Researcher: This site mixes acidic side chains, which need polar partners or water, with hydrophobic patches that favor burial. How does a nanobody satisfy both? The target is an Imm8 family immunity protein from Streptosporangiaceae, possibly one domain of it.

Target sequence: MRAEVKGFHSPDLAWGMEIPSGDCFGIVLQIFIGPIGGDGEESFDVLICTPDYLQKQVRESGIVDGRHHLIIDTFDHQKIEYYIQKRVASIESETWDRLAEKLGRIGLWEYEDYED

Starting nanobody, numbered sequentially along the chain: QVQLVETGGGLVQAGGSLRLSCVASGGISRISRMGWFRQAPGKERDFVAGINLYRDKTYYQDSVKGRFTISRDNAKNTVYLQMNSLKPEDTAVYYCKAREYMSPNAPTGDVVWGRGTLVTVSS

The two are predicted to dock like this:
């Protein structure tokens, strides 16, 4: 079983239409991923940020957990989407649940909220 | 910041229906997904139903599929749990949960719980 990206969403900007200003930004991206050619999708969230943004956060908090960060130089919707689509396409498993666990290496999987 | 208030619990006979409401306030633009959990006396808190607020994608525990429906009202910042064909085993305190979007200081996103509402199903 293989997966495909079904869509993108950000609470921080209108994805596909807006870009952050400057060289110091961090934005959340929800990635909706589901079976190739099948119904259904689940979200996998990443933080997209620049090195300057990350350095600022480390200075303020002392430690930043780097999990699910996508660190970029220049903001480019097409480059970000292509990178994510390639990462998703490189993953394969027998079942959706096992595939989604591997996809959890790319982004924070929403199903983790649906367990005790 | 974010606060959750559940309402709609009560006493109902088996086979009956209840509708729970969870109203979110404060920082609500930061909420990515919401759900319902329940805790029966002497048991651990169990997942019941969840919803992704952007796509309206819903998830259910197997034991409630077909009987319970999670939904939301964007204008009221409210998530509902419609509970039909209630059974005594559904007796529990029902909690609303919200997950905020991740941030550098909260890499999994902060979790907010409501205080809960009691549902009692009599035979």
């Amino acid at each position: 079983m293989r997966a495909e990206v079904k869509g993108f969403h950000s609470p921080d900007l209108a994805w596909g239409m807006e870009i952050p200003s400057g060289d110091c930004f961090g934005i959340v991206l929800q990635i909706f991923i589901g079976p190739i050619g099948g119904d259904g999708e689940e979200s996998f969230d990443v933080l997209i940020c620049t090195p300057d943004y990350l350095q600022k956060q480390v200075r303020e908090s002392g430690i930043v957990d780097g999990r699910h960060h996508l660190i970029i130089d220049t903001f480019d919707h097409q480059k970000i989407e292509y990178y994510i689509q390639k990462r998703v396409a490189s993953i394969e498993s027998e079942t959706w649940d096992r595939l989604a666990e591997k996809l959890g290496r790319i982004g924070l999987w929403e199903y983790e909220d649906y367990e005790d | 910041q974010v606060q959750l208030v559940e309402t709609g619990g009560g006493l109902v006979q088996a086979g009956g229906s209840l509708r729970l409401s969870c109203v979110a306030s404060g920082g609500i633009s930061r909420i990515s997904r919401m759900g319902w959990f329940r805790q029966a006396p002497g048991k651990e808190r169990d997942f019941v139903a969840g919803i992704n607020l952007y796509r309206d994608k819903t998830y259910y525990q197997d034991s409630v599929k077909g009987r319970f429906t999670i939904s939301r009202d964007n204008a009221k910042n409210t998530v509902y749990l419609q509970m039909n064909s209630l059974k005594p085993e559904d007796t529990a305190v029902y909690y609303c949960k919200a997950r905020e979007y991740m941030s550098p200081n909260a890499p999994t996103g902060d979790v907010v719980w409501g205080r809960g509402t009691l549902v009692t199903v009599s035979s």

Modeller: The binder begins with CDR1 and CDR2 against largely polar and acidic residues, while CDR3 reaches across the target's strands to a helix. Every structure and binding effect here is a model prediction, not an experimental finding.

Researcher: The first trial is Y101L, in CDR3. What happens?

Modeller: It is expected to hurt. Binder Tyr101 rests against the target's Pro11, Val28 and Gln30, whereas the leucine variant cannot be placed reliably. A branched side chain may cover this patch less well than a flat ring.

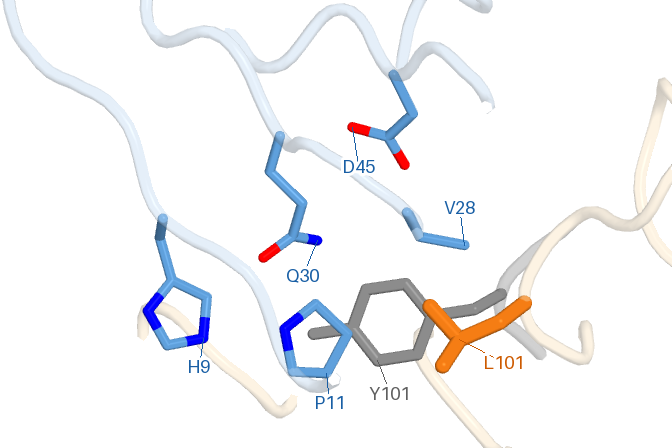
Y101L near target Pro11, Val28 and Gln30, with the old side chain gray, the new one orange and target residues blue. The close-ups each come from a single predicted structure, whose polar contacts are dashed; the discussion ignores those that don't recur across predictions.

Researcher: What about Y54N in CDR2, with R99K and T108I in CDR3?

Modeller: No appreciable change is expected, so the working design stays. Binder Asn54 gives up tyrosine's packing on target Phe32 but hydrogen-bonds to His9 and Gln30. Lys99 preserves the salt bridge to target Asp113, while Ile108 only grazes target Leu108, which threonine lay against. Gains and losses may cancel.

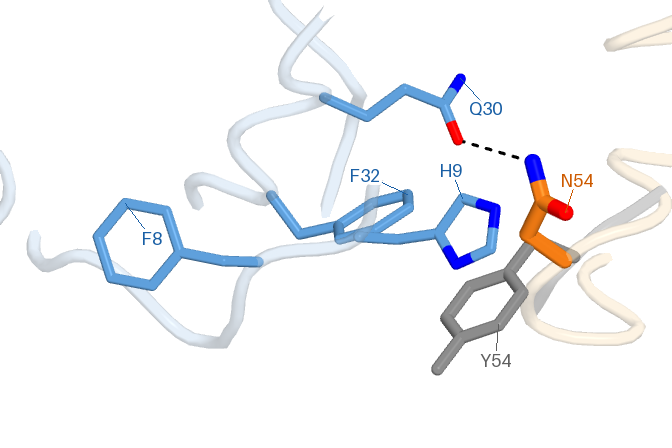
Y54N beside target His9, Gln30 and Phe32.

Researcher: And Y59F in CDR2, together with Y101Q?

Modeller: The pair is expected to hurt, and no dependable binding mode emerges. Phenylalanine cannot reproduce binder Tyr59's hydrogen bonds to target Glu110 and the Glu41 backbone, while glutamine removes the ring at 101. Either could be responsible.

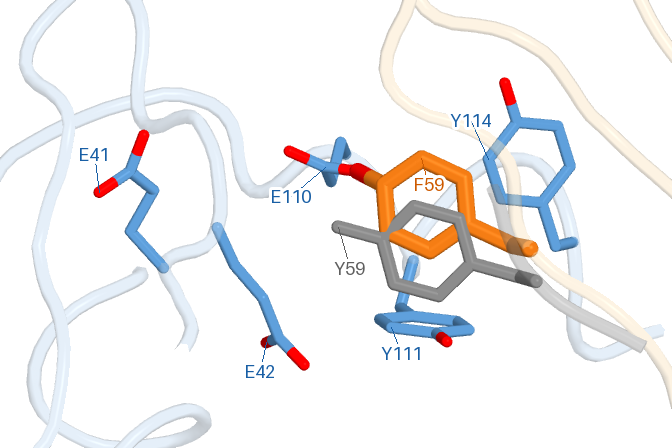
Y59F among target Glu41, Glu42, Glu110 and Tyr114.

Researcher: How does Y101F fare alone?

Modeller: It is expected to help, and enters the working design. Binder Phe101 keeps the packing on target Pro11, Val28 and Gln30, and binder Tyr59 gains contact with target Tyr111. The ring seems to be what matters, and dropping the hydroxyl may make it cheaper to bury.

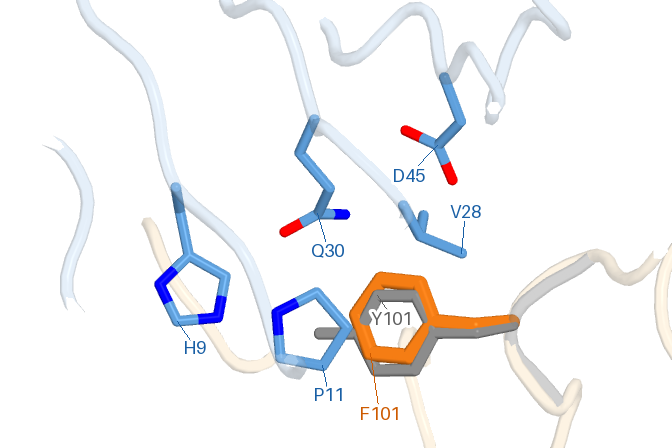
Y101F against target Pro11, Val28 and Gln30.

Researcher: Take G50I in CDR2, with M102T and N105L in CDR3.

Modeller: These are expected to hurt badly, leaving the binder's placement uncertain. Isoleucine adds bulk where glycine skims target Tyr114. Threonine lacks binder Met102's reach across target Val28, Asp45, Val46 and Leu47, and leucine cannot replace binder Asn105's hydrogen bond to the helical Ser61. The effects cannot be separated.

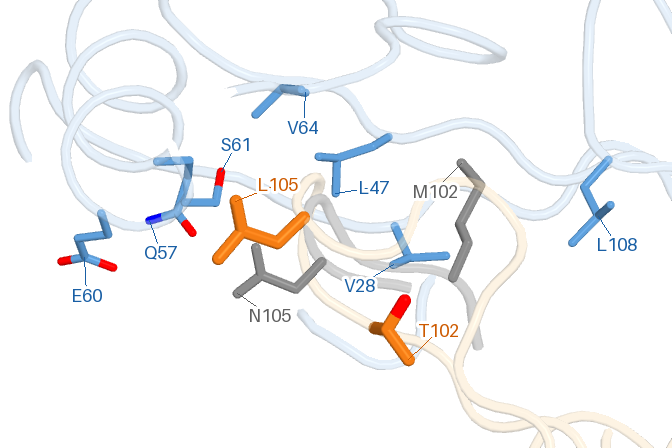
M102T and N105L near target Val28, Leu47 and Ser61.

Researcher: What does R55G do in CDR2?

Modeller: Here it is expected to hurt severely. Binder Arg55 lies on target Phe32 and forms a salt bridge with Glu41, and with glycine no convincing pose is found. This version of the loop appears to depend on that anchor.

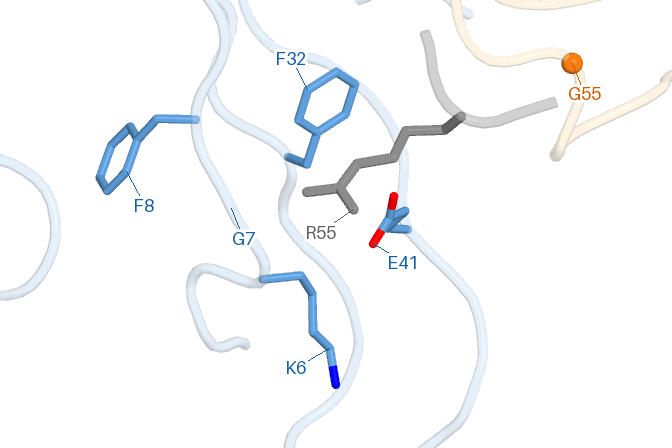
R55G laid onto the earlier design's pose, near target Phe32 and Glu41.

Researcher: Suppose CDR2 takes D56S, K57G and Y59N.

Modeller: That is expected to help greatly, and all three are carried forward. Binder position 56 has no stable contact either way, and 57 loses only a glancing one with target Glu41. Asn59 stays against target Tyr111 but gives up tyrosine's contacts with Glu110 and Tyr114.

Elsewhere, framework Phe37 meets target Tyr114 and binder Asn52 meets Phe32, while binder Arg33 loses its salt bridge to Asp113. Smaller side chains may let the loop settle better, though the contacts do not explain so large a gain.

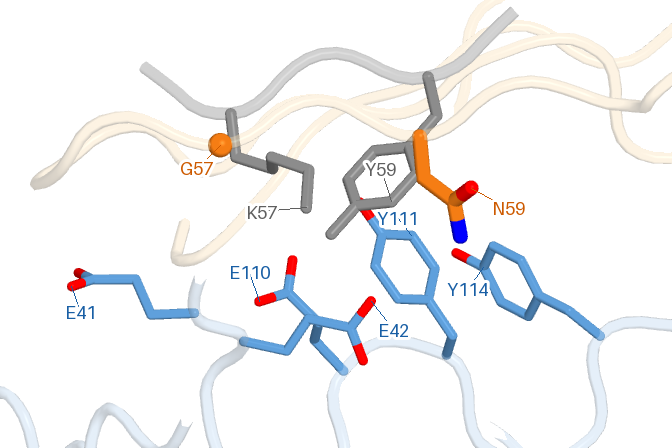
Y59N and K57G near target Glu41, Glu110, Tyr111 and Tyr114.

Researcher: Next come N52T and R55N in CDR2, plus M102Y.

Modeller: Together they are expected to hurt a great deal, and the complex cannot be modelled with confidence. Both CDR2 substitutions alter residues lying on target Phe32, and Asn55 cannot form the Glu41 salt bridge. A rigid tyrosine may also fit poorly where methionine follows target Val28, Asp45, Val46 and His68.

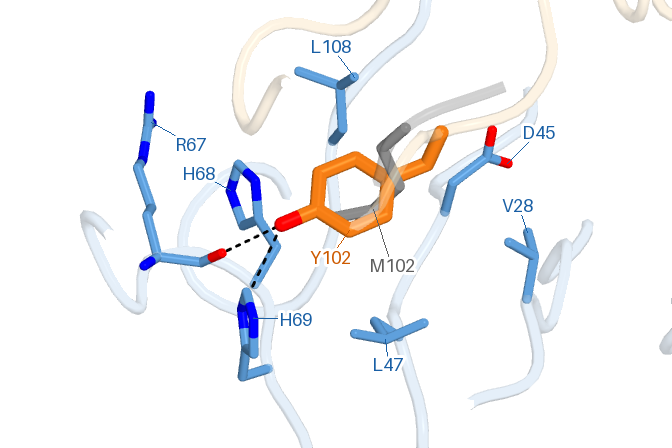
M102Y among target Val28, Asp45 and His68.

Researcher: What follows from N52D with S56H?

Modeller: They are expected to hurt considerably. Binder Asp52 retains target Phe32 and adds a hydrogen bond to Gln30, while His56 finds no lasting partner. A negative charge near target Glu110 could outweigh the new bond, though histidine may contribute too.

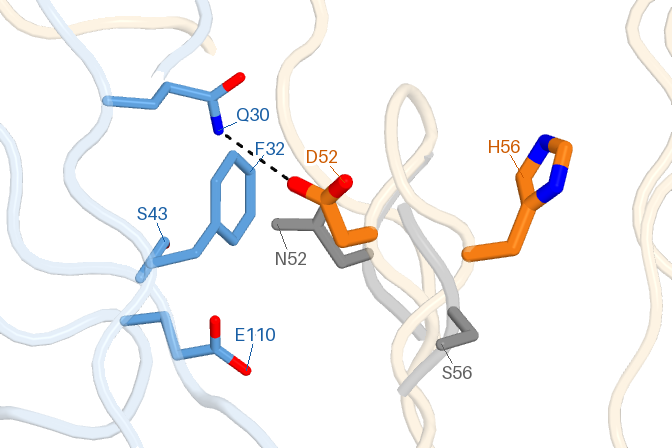
N52D and S56H near target Gln30, Phe32 and Glu110.

Researcher: And N52L by itself?

Modeller: This too is expected to hurt sharply. Binder Leu52 loses the contact with target Phe32 and only brushes Glu110. Leucine is close to asparagine in size, which suggests that the amide's shape and polarity matter here.

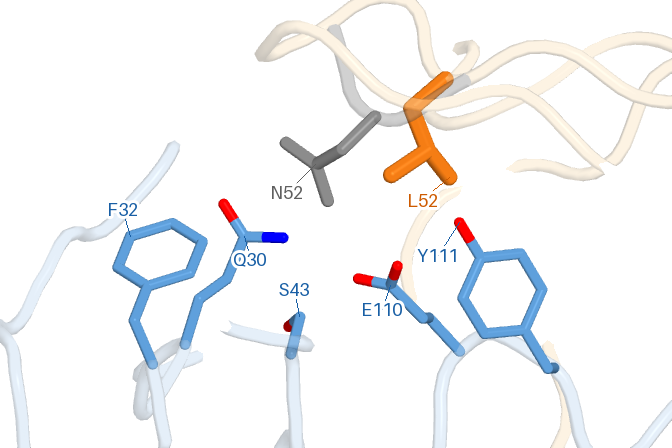
N52L near target Phe32, Ser43 and Glu110.

Researcher: Consider Y54R and S56N in CDR2, with P104A in CDR3.

Modeller: The combination is expected to hurt. Binder Arg54 keeps target His9, adding a hydrogen bond to it and contact with Phe32, while Asn56 remains unengaged. Binder Pro104 nestles among target Leu47, Tyr53, Gln57 and Val64, but alanine reaches only Gln57. That lost packing is a plausible cause, although it is not isolated.

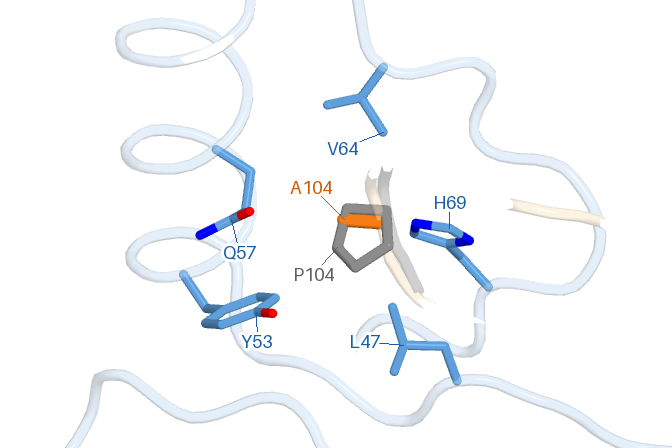
P104A beside target Leu47, Tyr53, Gln57 and Val64.

Researcher: How about R33K in CDR1, with G50L and Y54E?

Modeller: The set is expected to hurt heavily. Binder Lys33 stays against target Glu110 but loses the Asp45 salt bridge. Leu50 gains packing on target Tyr111 and Tyr114, and Glu54 touches His9 and Phe32. Added contacts are not enough here, perhaps because leucine crowds the interface or glutamate brings negative charge to an acidic surface.

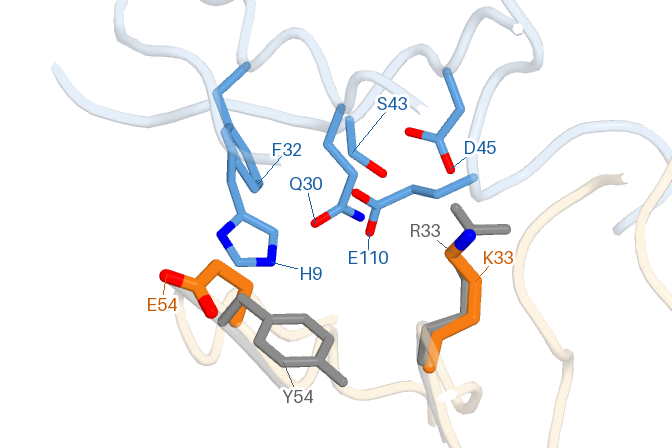
R33K and Y54E near target His9, Phe32, Asp45 and Glu110.

Researcher: What if CDR2 takes N52Y and N59Y?

Modeller: They are expected to hurt substantially. Binder Tyr52 contacts target Phe32, Glu42 and Ser43, hydrogen-bonding to Glu110 and the Ser43 backbone. Tyr59 trades target Tyr111 for a bond to the Glu41 backbone. Binder Pro104 meanwhile loses target Leu47, so the larger rings may disturb the fit farther away.

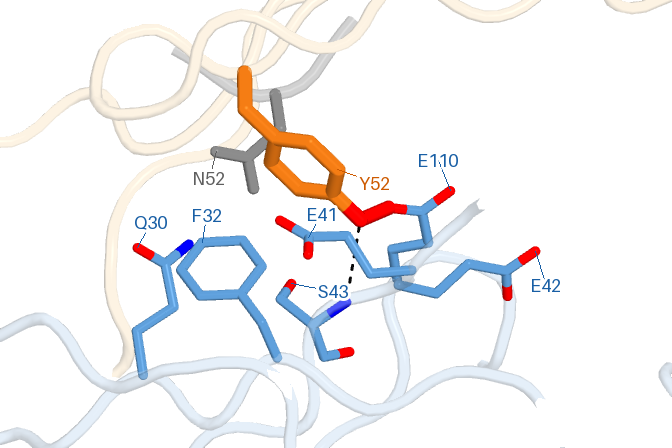
N52Y among target Phe32, Glu42, Ser43 and Glu110.

Researcher: What is the effect of G109S, in CDR3?

Modeller: It is expected to hurt markedly. Either residue makes only marginal contact with target Leu108, but other contacts rearrange. Binder Phe47, Asn59 and Met102 lose target Tyr114, Tyr111 and Val28 respectively, despite some gains by Phe101 and Met102. Glycine may permit a backbone shape that serine disfavors.

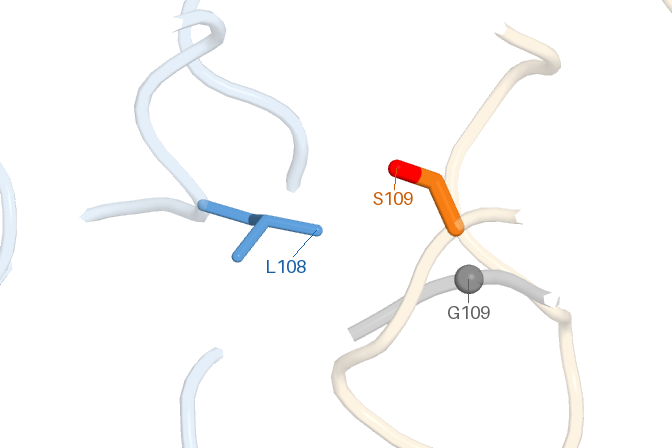
G109S beside target Leu108.

Researcher: And N52S paired with F101I?

Modeller: These are expected to hurt. Binder Ser52 exchanges target Phe32 for a hydrogen bond to Glu41, and Ile101 keeps Pro11 and Gln30 but loses Val28. The binder shifts, gaining polar contacts through CDR1 while its Phe47 and Asn59 leave target Tyr114 and Tyr111. This fits a preference for a ring at 101, without proving it.

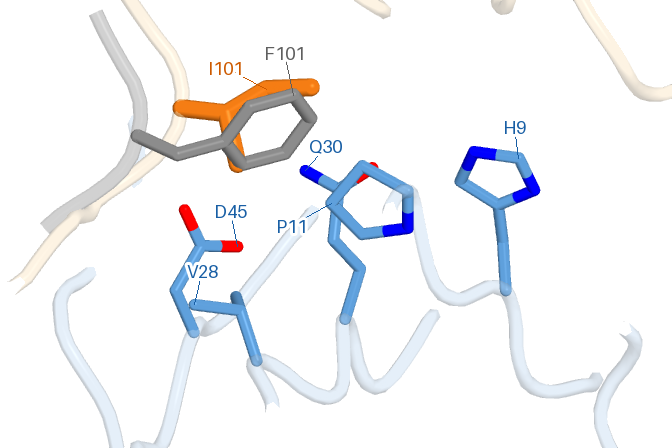
F101I near target Pro11, Val28 and Gln30.

Researcher: What do G50R and F101K do?

Modeller: They are expected to hurt badly, with no trustworthy pose resulting. Arginine puts a long side chain where glycine just reaches target Tyr111, and lysine replaces the ring on target Pro11 and Val28 with a charge. Positive charge probably cannot make up for poor local fit, even on an acidic target.

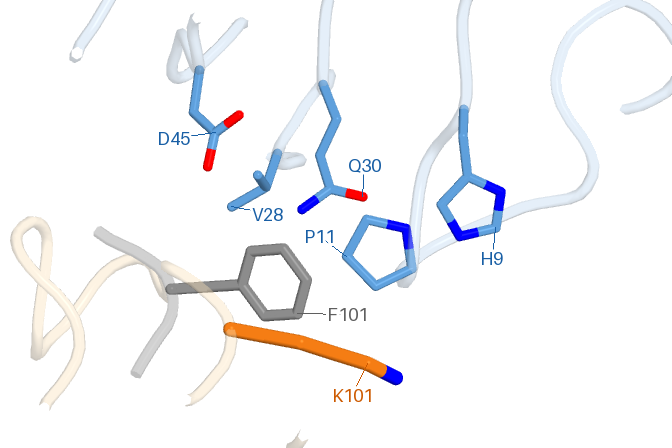
F101K near target Pro11, Val28 and Gln30.

Researcher: How does Y54L come out?

Modeller: It is expected to hurt a lot. Binder Leu54 keeps tyrosine's contact with target His9 and adds Phe32, so the contacts do not explain the loss. Since asparagine was tolerated in an earlier combination, this position may prefer some polar character.

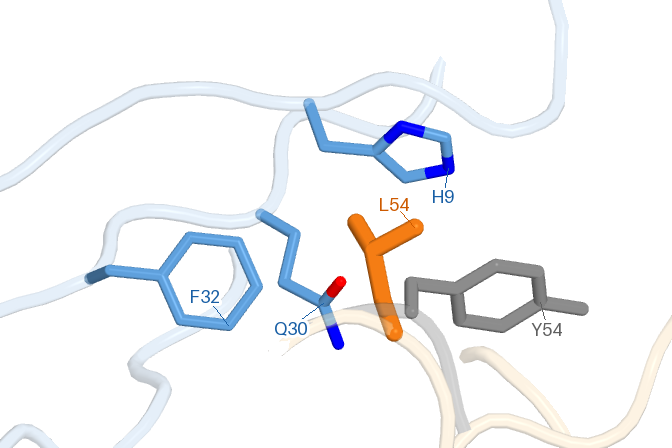
Y54L beside target His9, Gln30 and Phe32.

Researcher: What about R33S together with R55G?

Modeller: The pair is expected to help, and joins the working design. Binder Ser33 gives up the salt bridge to target Asp45, and Gly55 the one to Glu41. In exchange, binder Asn52 hydrogen-bonds to target Ser43 and Glu110, and the backbone of binder Ser56 bonds to Glu41.

Removing long side chains may let CDR2 sit closer. R55G alone was strongly unfavorable before, so its effect apparently depends on R33S, the intervening CDR2 substitutions, or both.

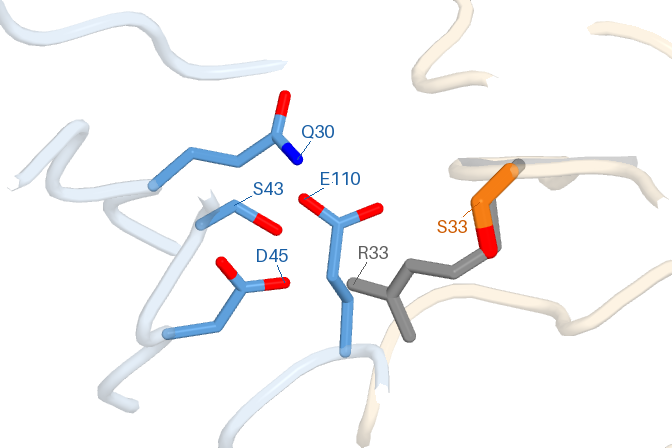
R33S near target Ser43, Asp45 and Glu110.

Researcher: Which design is best overall?

Modeller: The one carrying R33S, R55G, D56S, K57G, Y59N and Y101F. It is predicted to bind far better than the start, with a confidently modelled interface.

Final sequence: QVQLVETGGGLVQAGGSLRLSCVASGGISRISSMGWFRQAPGKERDFVAGINLYGSGTNYQDSVKGRFTISRDNAKNTVYLQMNSLKPEDTAVYYCKAREFMSPNAPTGDVVWGRGTLVTVSS

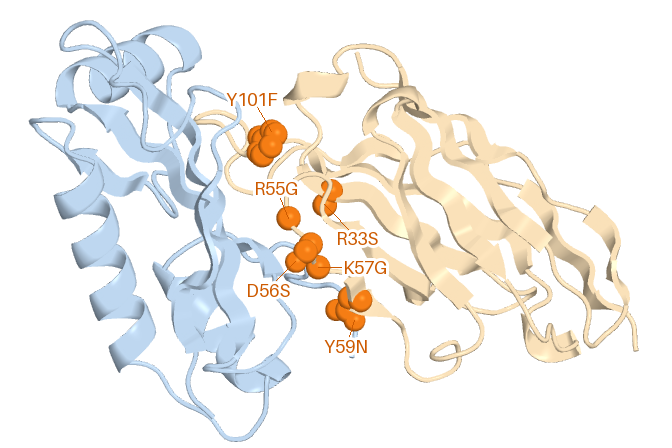
The final complex, with the target pale blue, the binder pale orange and side chains that differ from the start as orange spheres.

Researcher: So what does this target want from a binder?

Modeller: In CDR3, the predictions favor phenylalanine at 101 over target Pro11, Val28 and Gln30, and glycine at 109. They also support keeping flexible Met102 by target Val46 and His68, Pro104 against Leu47 and Tyr53, and Asn105 bonded to Ser61, though those three were changed only in combinations.

In CDR2, they favor small, neutral polar residues facing the acids: binder Asn52 with target Ser43 and Glu110, Ser56 with Glu41, and Asn59 with Glu42. Binder Tyr54 stays against target His9. Framework Phe37 and Phe47 supply aromatic packing on target Tyr114, and binder Arg30 forms a salt bridge with target Asp12.

The predictions discourage nonaromatic residues at binder position 101, leucine at 52 or 54 and, less certainly, bulk at 50 or acidic side chains at 52 and 54. Around the target's acidic patch, they favor a compact, hydrogen-bonding loop over pairing each acid with an arginine.